# Nanobody substitutions against a cupin type-2 domain-containing protein

The target is a cupin type-2 domain-containing protein from Micromonosporaceae.

Target sequence: MDRGGFRRYDEPGFRTHNEPGPHTHTVPEVFCIFQGSGTIEINGARADRFTAGDVLLIEPGEDHHLISEGDEPLVFSWMHLLP

Starting nanobody, numbered sequentially along the chain: EVQLVESGGGLVQPGGSLRLSCAASGFTLSSFSMSWVRQAPGKGLEWIGRIGSDGSTDYNPSLKSLVTISRDNSKNTLYLQMNSLRAEDTATYYCARPGFVKIHRGNISYFYSYWGQGTTVTVSS

Predicted complex (target, then binder):
Amino acid sequence: MDRGGFRRYDEPGFRTHNEPGPHTHTVPEVFCIFQGSGTIEINGARADRFTAGDVLLIEPGEDHHLISEGDEPLVFSWMHLLP
Amino acid sequence: EVQLVESGGGLVQPGGSLRLSCAASGFTLSSFSMSWVRQAPGKGLEWIGRIGSDGSTDYNPSLKSLVTISRDNSKNTLYLQMNSLRAEDTATYYCARPGFVKIHRGNISYFYSYWGQGTTVTVSS
């Protein structure tokens, strides 16, 4: 199981982890946004916007998805943190 | 089920002190950064302060001299001590657990996933 990675999504409107059911982790997760903009959904609701340069820390157990809503590809790194 | 229950509110005289409690259940309080937030009648939410999992505290600069946040891990309970209370401190006081944190251009923003029902403090002579 990867503890972190680098992702690039070219498609406008792309929603991370778009399979059925919630996407949660038992450890905190960090996203570092390098390019693009959009909305973070938390527990099924649009919680806030993000753009390049933002860091997002997701607490354990929170259902979360990034939605790409800009004209540029969404590019970020992600990592799971130890508790 | 995650629950937060605030208590200890009531009527207090100007210049008085009050300690509010927030009993947490369904999670270990000390594993999360926890915040106190208040809402005066007809006003927006105002962040009071936070206690991190390591016990470190951070406060709204305008309230720092008046408030202290602490916790008792054996009771899974968060506390807000307020001193030198003024009429403008009349508000409903909430404890909250964040779900995520955003850093944007050096500014930290918190999104709170779980809230208590609040406890009301009225400061009046």

Every structure and every effect on binding described here is a computed prediction, not a measurement.

## Tryptophan in place of Ile103

Q: What does a bulky aromatic do at this position in the binder's CDR3 loop?

A: The mutant ties with the starting design in silico, so the start remains the incumbent. Like isoleucine, tryptophan rests against the target's Val55 and shares a backbone hydrogen bond with it. It also reaches target Leu57, to no evident benefit.

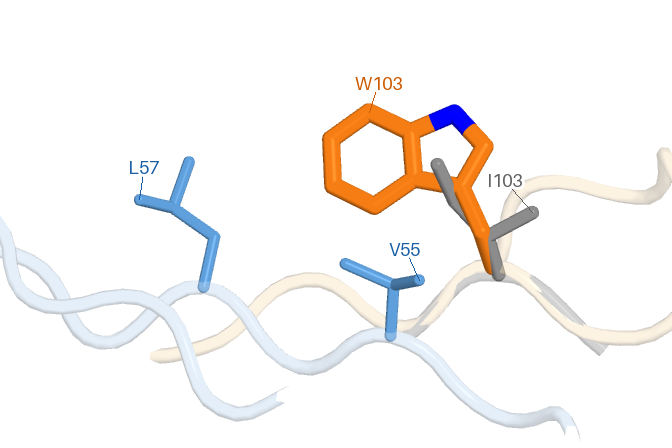
Tryptophan (orange) in place of Ile103 (gray), with target Val55 and Leu57 (blue). Throughout, dashed lines are the polar contacts of just the one model drawn; the description keeps to bonds found in a majority of the models.

## Valine in place of Phe111

Q: How does a small branched side chain compare with this CDR3 ring?

A: It underperforms in silico and is dropped. Phenylalanine lies against target Ala47, whereas valine only grazes Ala47 and Asp48. It is probably too short to cover this patch.

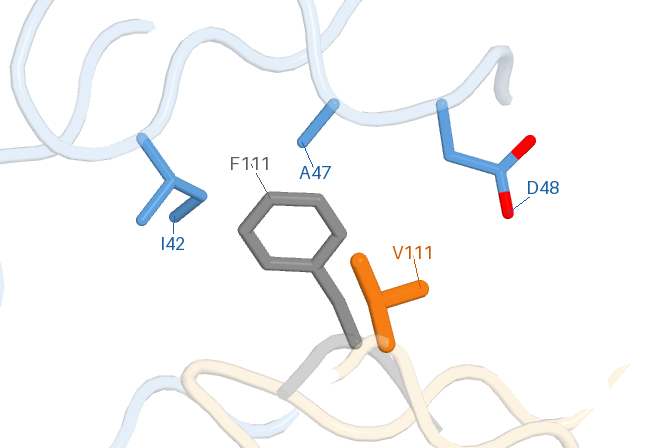
Valine in place of Phe111, with target Ile42, Ala47 and Asp48.

## Histidine in place of Gly99, tryptophan in place of Phe100

Q: What follows when these CDR3 neighbours both grow?

A: The mutant underperforms badly in silico. In the incumbent, Gly99 makes a backbone hydrogen bond with target Glu59, and Phe100 nestles among target Ile40, Ile42, Ala47, Asp48 and Ile58. The mutant cannot be placed reliably. Crowding is plausible, but neither substitution can be singled out.

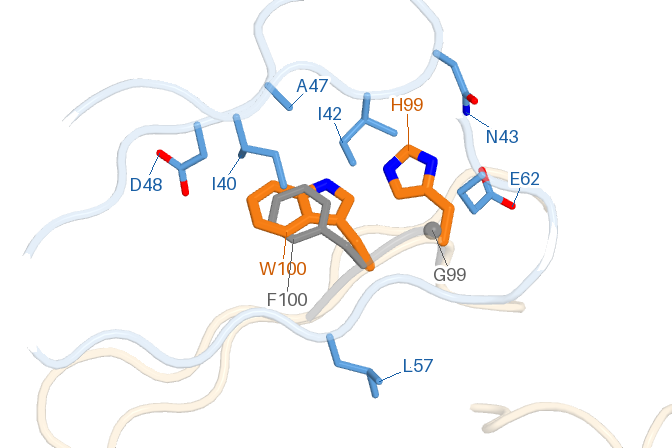
Histidine in place of Gly99 and tryptophan in place of Phe100, with target residues including Ile40, Ile42 and Glu62.

## Serine in place of Ile103

Q: How does a small polar side chain fare here?

A: In silico it matches the incumbent, which stays. Serine gives up the packing against target Val55 but keeps the backbone hydrogen bond. Together with the tryptophan result, this suggests that the main chain matters more here than the side chain.

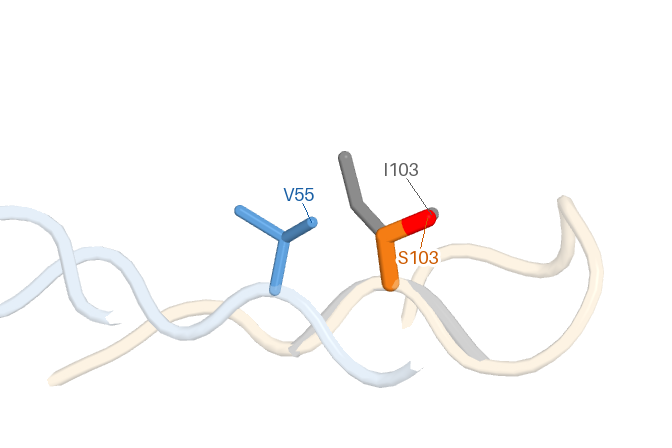
Serine in place of Ile103, beside target Val55.

## Valine in place of Lys102

Q: What comes of trading this CDR3 charge for a short hydrophobic group?

A: The mutant underperforms by a wide margin in silico. Lysine forms a salt bridge with target Asp48, hydrogen-bonds to the backbone of Arg49, and lies along Asp54 and Leu56. Valine's side chain can supply neither polar interaction, which may explain why no dependable pose emerges.

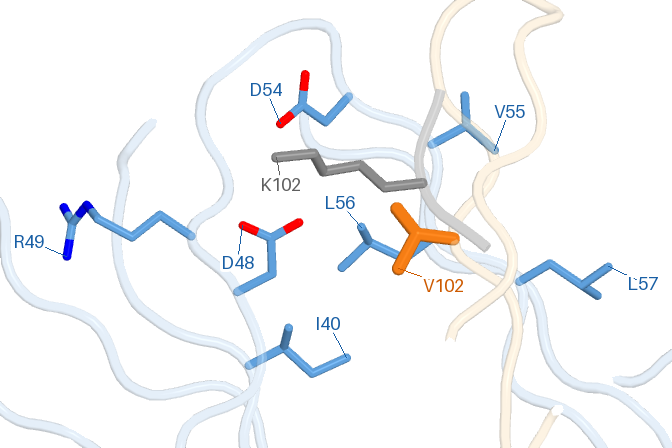
Valine in place of Lys102, laid onto the earlier design's pose, with target residues including Asp48, Arg49 and Leu56.

## Tyrosine in place of His104

Q: Does it matter which polar ring occupies this CDR3 position?

A: Yes, tyrosine underperforms in silico. Histidine sits against target Asp54 and hydrogen-bonds to it. The longer tyrosine may not reproduce that geometry, though its placement is too uncertain to tell.

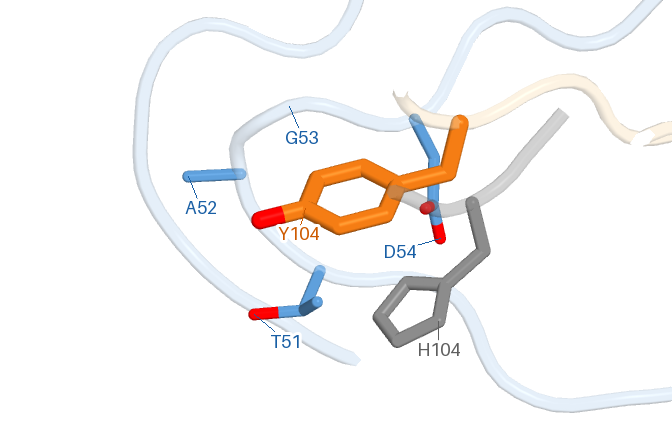
Tyrosine in place of His104, with target Thr51, Ala52, Gly53 and Asp54.

## Tyrosine in place of both Phe32 and Phe111

Q: What is the effect of adding a hydroxyl to one ring in CDR1 and another in CDR3?

A: This mutant outperforms the start in silico and becomes the incumbent. Tyr111 keeps the contact with target Ala47 and extends to Ile42. Tyr32 only brushes target Pro60, where phenylalanine packed, and binder Val101 loses its packing against target Leu57. Wider hydrophobic coverage at 111 could explain the gain, but the substitutions are not tested separately.

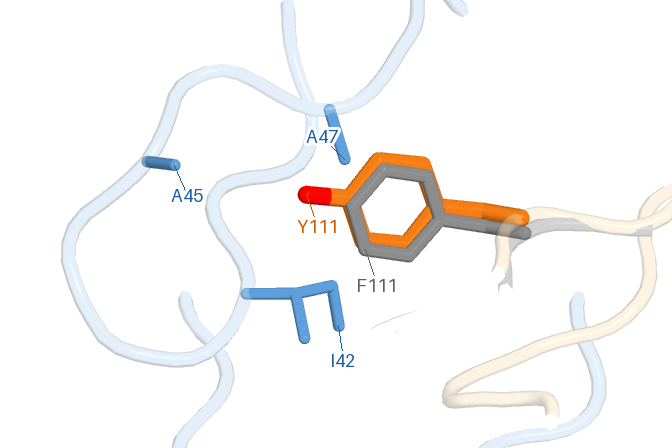
Tyrosine in place of Phe111, with target Ile42, Ala45 and Ala47.

## Tyrosine in place of Lys102

Q: How does a large, neutral hydrogen-bond donor compare with lysine?

A: It underperforms severely in silico and yields no trustworthy pose. Tyrosine cannot replace lysine's salt bridge to target Asp48, and its rigid ring may not reach the Arg49 backbone as the flexible amine does.

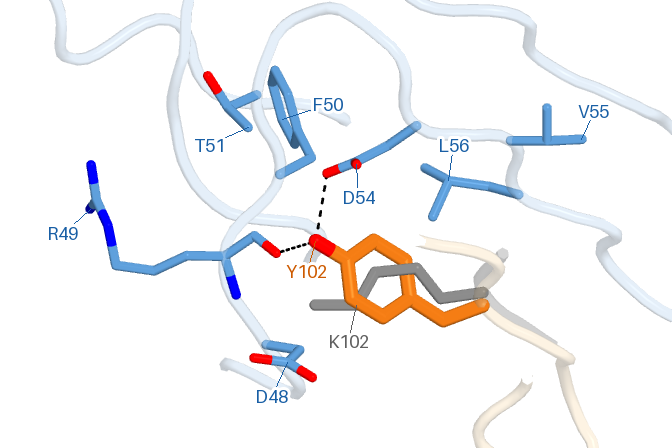
Tyrosine in place of Lys102, with target residues including Asp48, Arg49, Asp54 and Leu56.

## Methionine in place of Phe100

Q: What happens when a flexible hydrophobic chain replaces this ring?

A: Methionine outperforms phenylalanine in silico and is carried forward. It keeps the ring's contacts with target Ile40, Leu56 and Ile58 while giving up Ile42, Ala47 and Asp48. Binder Val101 regains its packing against target Leu57, and binder Lys102 shifts its packing from target Asp54 to Asp48. A pliable chain may fit these aliphatic residues more comfortably, despite touching less of the target.

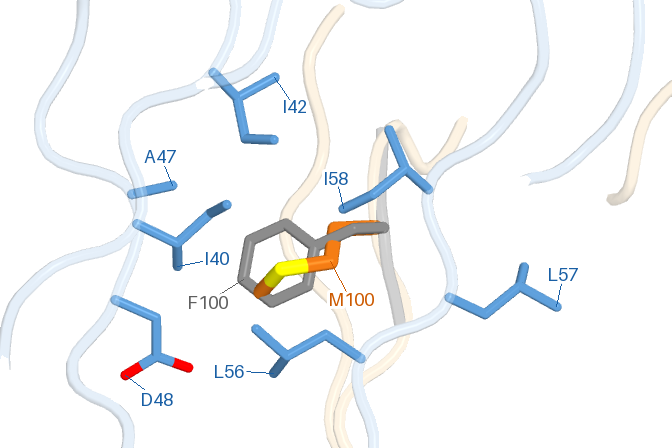
Methionine in place of Phe100, with target residues including Ile40, Leu56 and Ile58.

## Threonine in place of Arg97, valine in place of Gly99

Q: How does the start of CDR3 respond to two beta-branched residues?

A: The pair underperforms heavily in silico, and the modelled complex is unreliable. Threonine cannot form arginine's salt bridge with target Glu62, and valine may disturb glycine's backbone hydrogen bond with target Glu59. Either or both could be responsible.

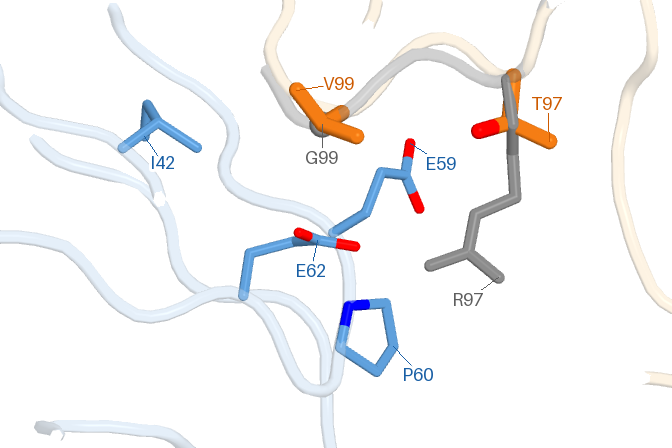
Threonine in place of Arg97 and valine in place of Gly99, with target Ile42, Glu59, Pro60 and Glu62.

## Valine in place of Pro98

Q: What does replacing this CDR3 proline do?

A: The mutant outperforms the incumbent in silico and succeeds it. Both residues only skim target Glu59 and Glu62, so their own contacts do not explain the result. Binder Tyr32 now packs against Glu59, and removing proline's backbone constraint may let the loops settle differently.

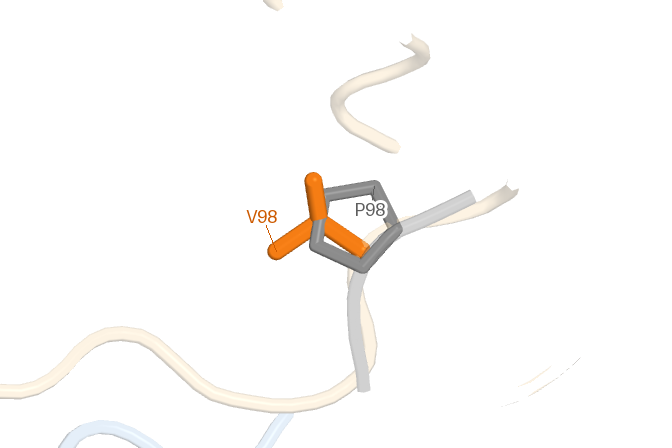
Valine in place of Pro98, with no target residue near enough to be drawn.

## Tyrosine in place of both Ile103 and His104

Q: How do adjacent tyrosines fare in this stretch of CDR3?

A: In silico they underperform by a long way. Ile103's backbone hydrogen bond with target Val55 and His104's contacts with target Asp54 disappear. Tyr103 instead lodges among target Ile40, Ile42, Leu56 and Ile58, hydrogen-bonding to Asp48 and the backbone of Leu57 and Glu59, while Tyr104 meets target Glu59. The loop appears to have slipped register, putting Tyr103 where binder Met100 sat. Tyrosine at 104 was unfavorable alone, so it may contribute.

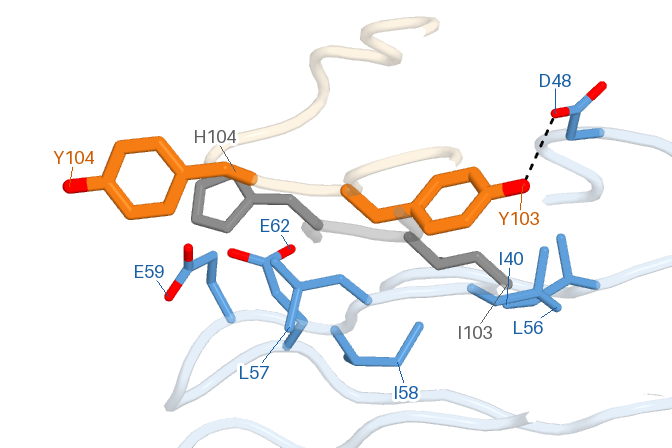
Tyrosine in place of Ile103 and His104, the old binder laid onto the new pose, with target residues including Ile40, Asp48 and Glu59.

## Leucine in place of Met100

Q: Does branching in this aliphatic side chain make a difference?

A: Leucine draws level in silico, and methionine stays. Both touch target Ile40 and Leu56, with leucine exchanging Ile58 for Ile42. This hydrophobic patch seems to accept either shape.

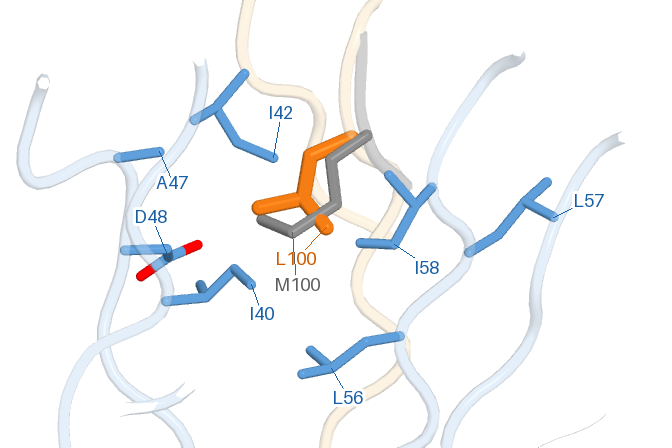
Leucine in place of Met100, with target residues including Ile40, Ile42, Leu56 and Ile58.

## Leucine in place of Tyr111

Q: What does an aliphatic side chain longer than valine do at 111?

A: It underperforms tyrosine in silico. Both pack against target Ile42 and Ala47, and binder Met100 gains contact with target Asp48, so the contacts offer no clear explanation. A flat ring may cover this surface better.

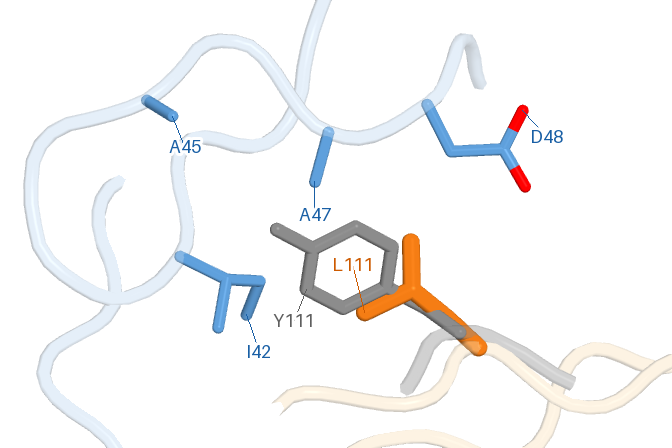
Leucine in place of Tyr111, with target Ile42, Ala45, Ala47 and Asp48.

## Methionine in place of Tyr111

Q: How does an unbranched, flexible chain fare at the same position?

A: This mutant also underperforms in silico. Again the contacts with target Ile42 and Ala47 persist, and binder Met100 picks up target Asp48. The contacts leave the loss unexplained, but valine, leucine and methionine together suggest a preference for an aromatic ring.

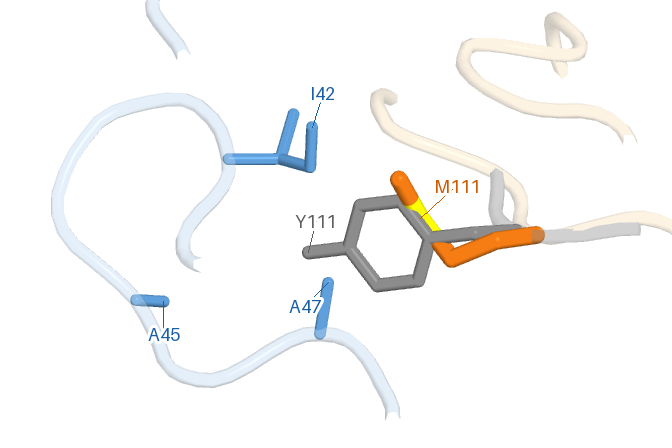
Methionine in place of Tyr111, with target Ile42, Ala45 and Ala47.

## Tyrosine in place of Gly99

Q: What happens when position 99 alone gains a side chain?

A: The mutant underperforms sharply in silico. Tyrosine retains the backbone hydrogen bond with target Glu59 and adds packing against Ile42, Ala47 and Glu62. However, binder Tyr32 loses its packing on target Glu59 and its hydrogen bond to the Pro60 backbone, and binder Met100 trades target Leu56 for Ile42. New contacts from binder Ile103 to target Val55 and binder Tyr111 to target Asp48 do not compensate. The ring probably displaces its neighbours.

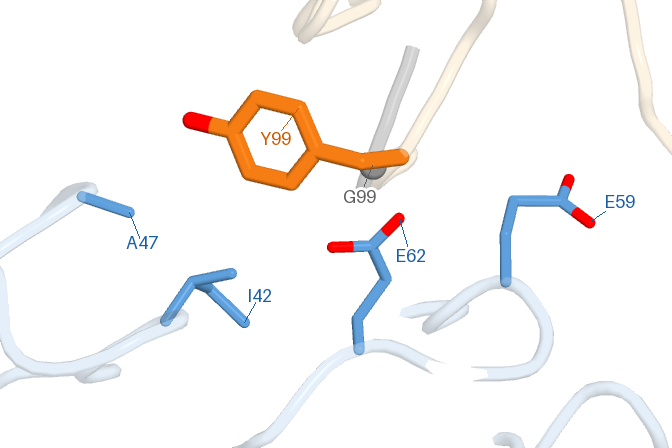
Tyrosine in place of Gly99, with target Ile42, Ala47, Glu59 and Glu62.

## Tyrosine in place of Lys102, alongside Val98 and Met100

Q: How does this substitution behave now that the loop has changed?

A: Once more it greatly underperforms in silico. Lysine's salt bridge to target Asp48, hydrogen bond to Arg49 and packing against Leu56 are gone. The pose shifts, and tyrosine lies against target Leu57 and Glu59, hydrogen-bonding to the latter. Lysine's charge and reach probably help anchor the loop.

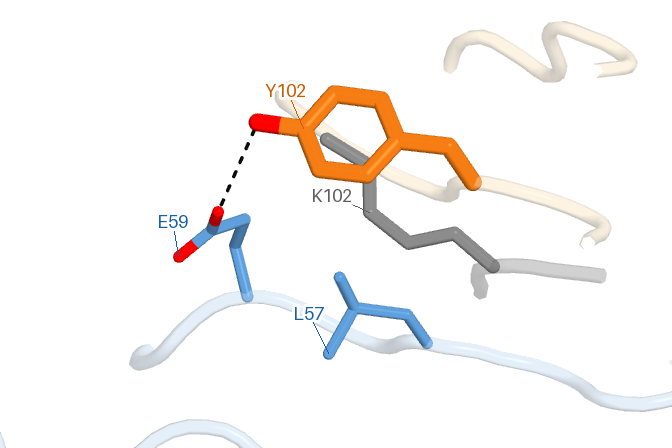
Tyrosine in place of Lys102, the old binder laid onto the new pose, with target Leu57 and Glu59.

## The design with Tyr32, Val98, Met100 and Tyr111

The best design overall carries tyrosine in place of Phe32 and Phe111, valine in place of Pro98, and methionine in place of Phe100. It far outperforms the start in silico, and its interface is predicted with confidence.

Final sequence: EVQLVESGGGLVQPGGSLRLSCAASGFTLSSYSMSWVRQAPGKGLEWIGRIGSDGSTDYNPSLKSLVTISRDNSKNTLYLQMNSLRAEDTATYYCARVGMVKIHRGNISYYYSYWGQGTTVTVSS

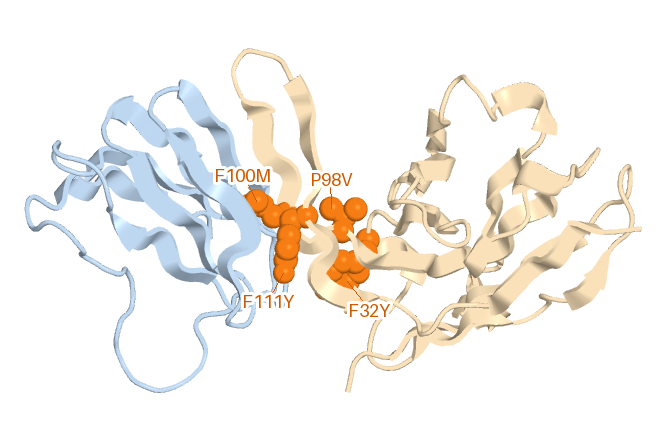
The whole final complex, target pale blue and binder pale orange, with side chains that differ from the start as orange spheres.

## What this target wants from a binder

The predictions favor a CDR3 that runs alongside the target's strand, with binder Gly99, Val101 and Ile103 making backbone hydrogen bonds to target Glu59, Leu57 and Val55, respectively. Polar side chains meet the surrounding acids: binder Lys102 pairs with target Asp48, and binder His104 with target Asp54. Binder Arg97 and Ser113 engage target Glu62, though neither is varied alone.

For packing, the predictions favor methionine or leucine at 100, against target Ile40 and Leu56, and an aromatic ring at 111, over target Ile42 and Ala47. Tyrosines at 32 and 111 are supported as a pair, and valine is preferred to proline at 98. Position 103 tolerates both serine and tryptophan.

They disfavor removing the charge at 102, adding bulk at 99, placing tyrosine at 104 and losing the ring at 111. Extra contacts bring no predicted advantage here when they come with a disrupted arrangement of the loop.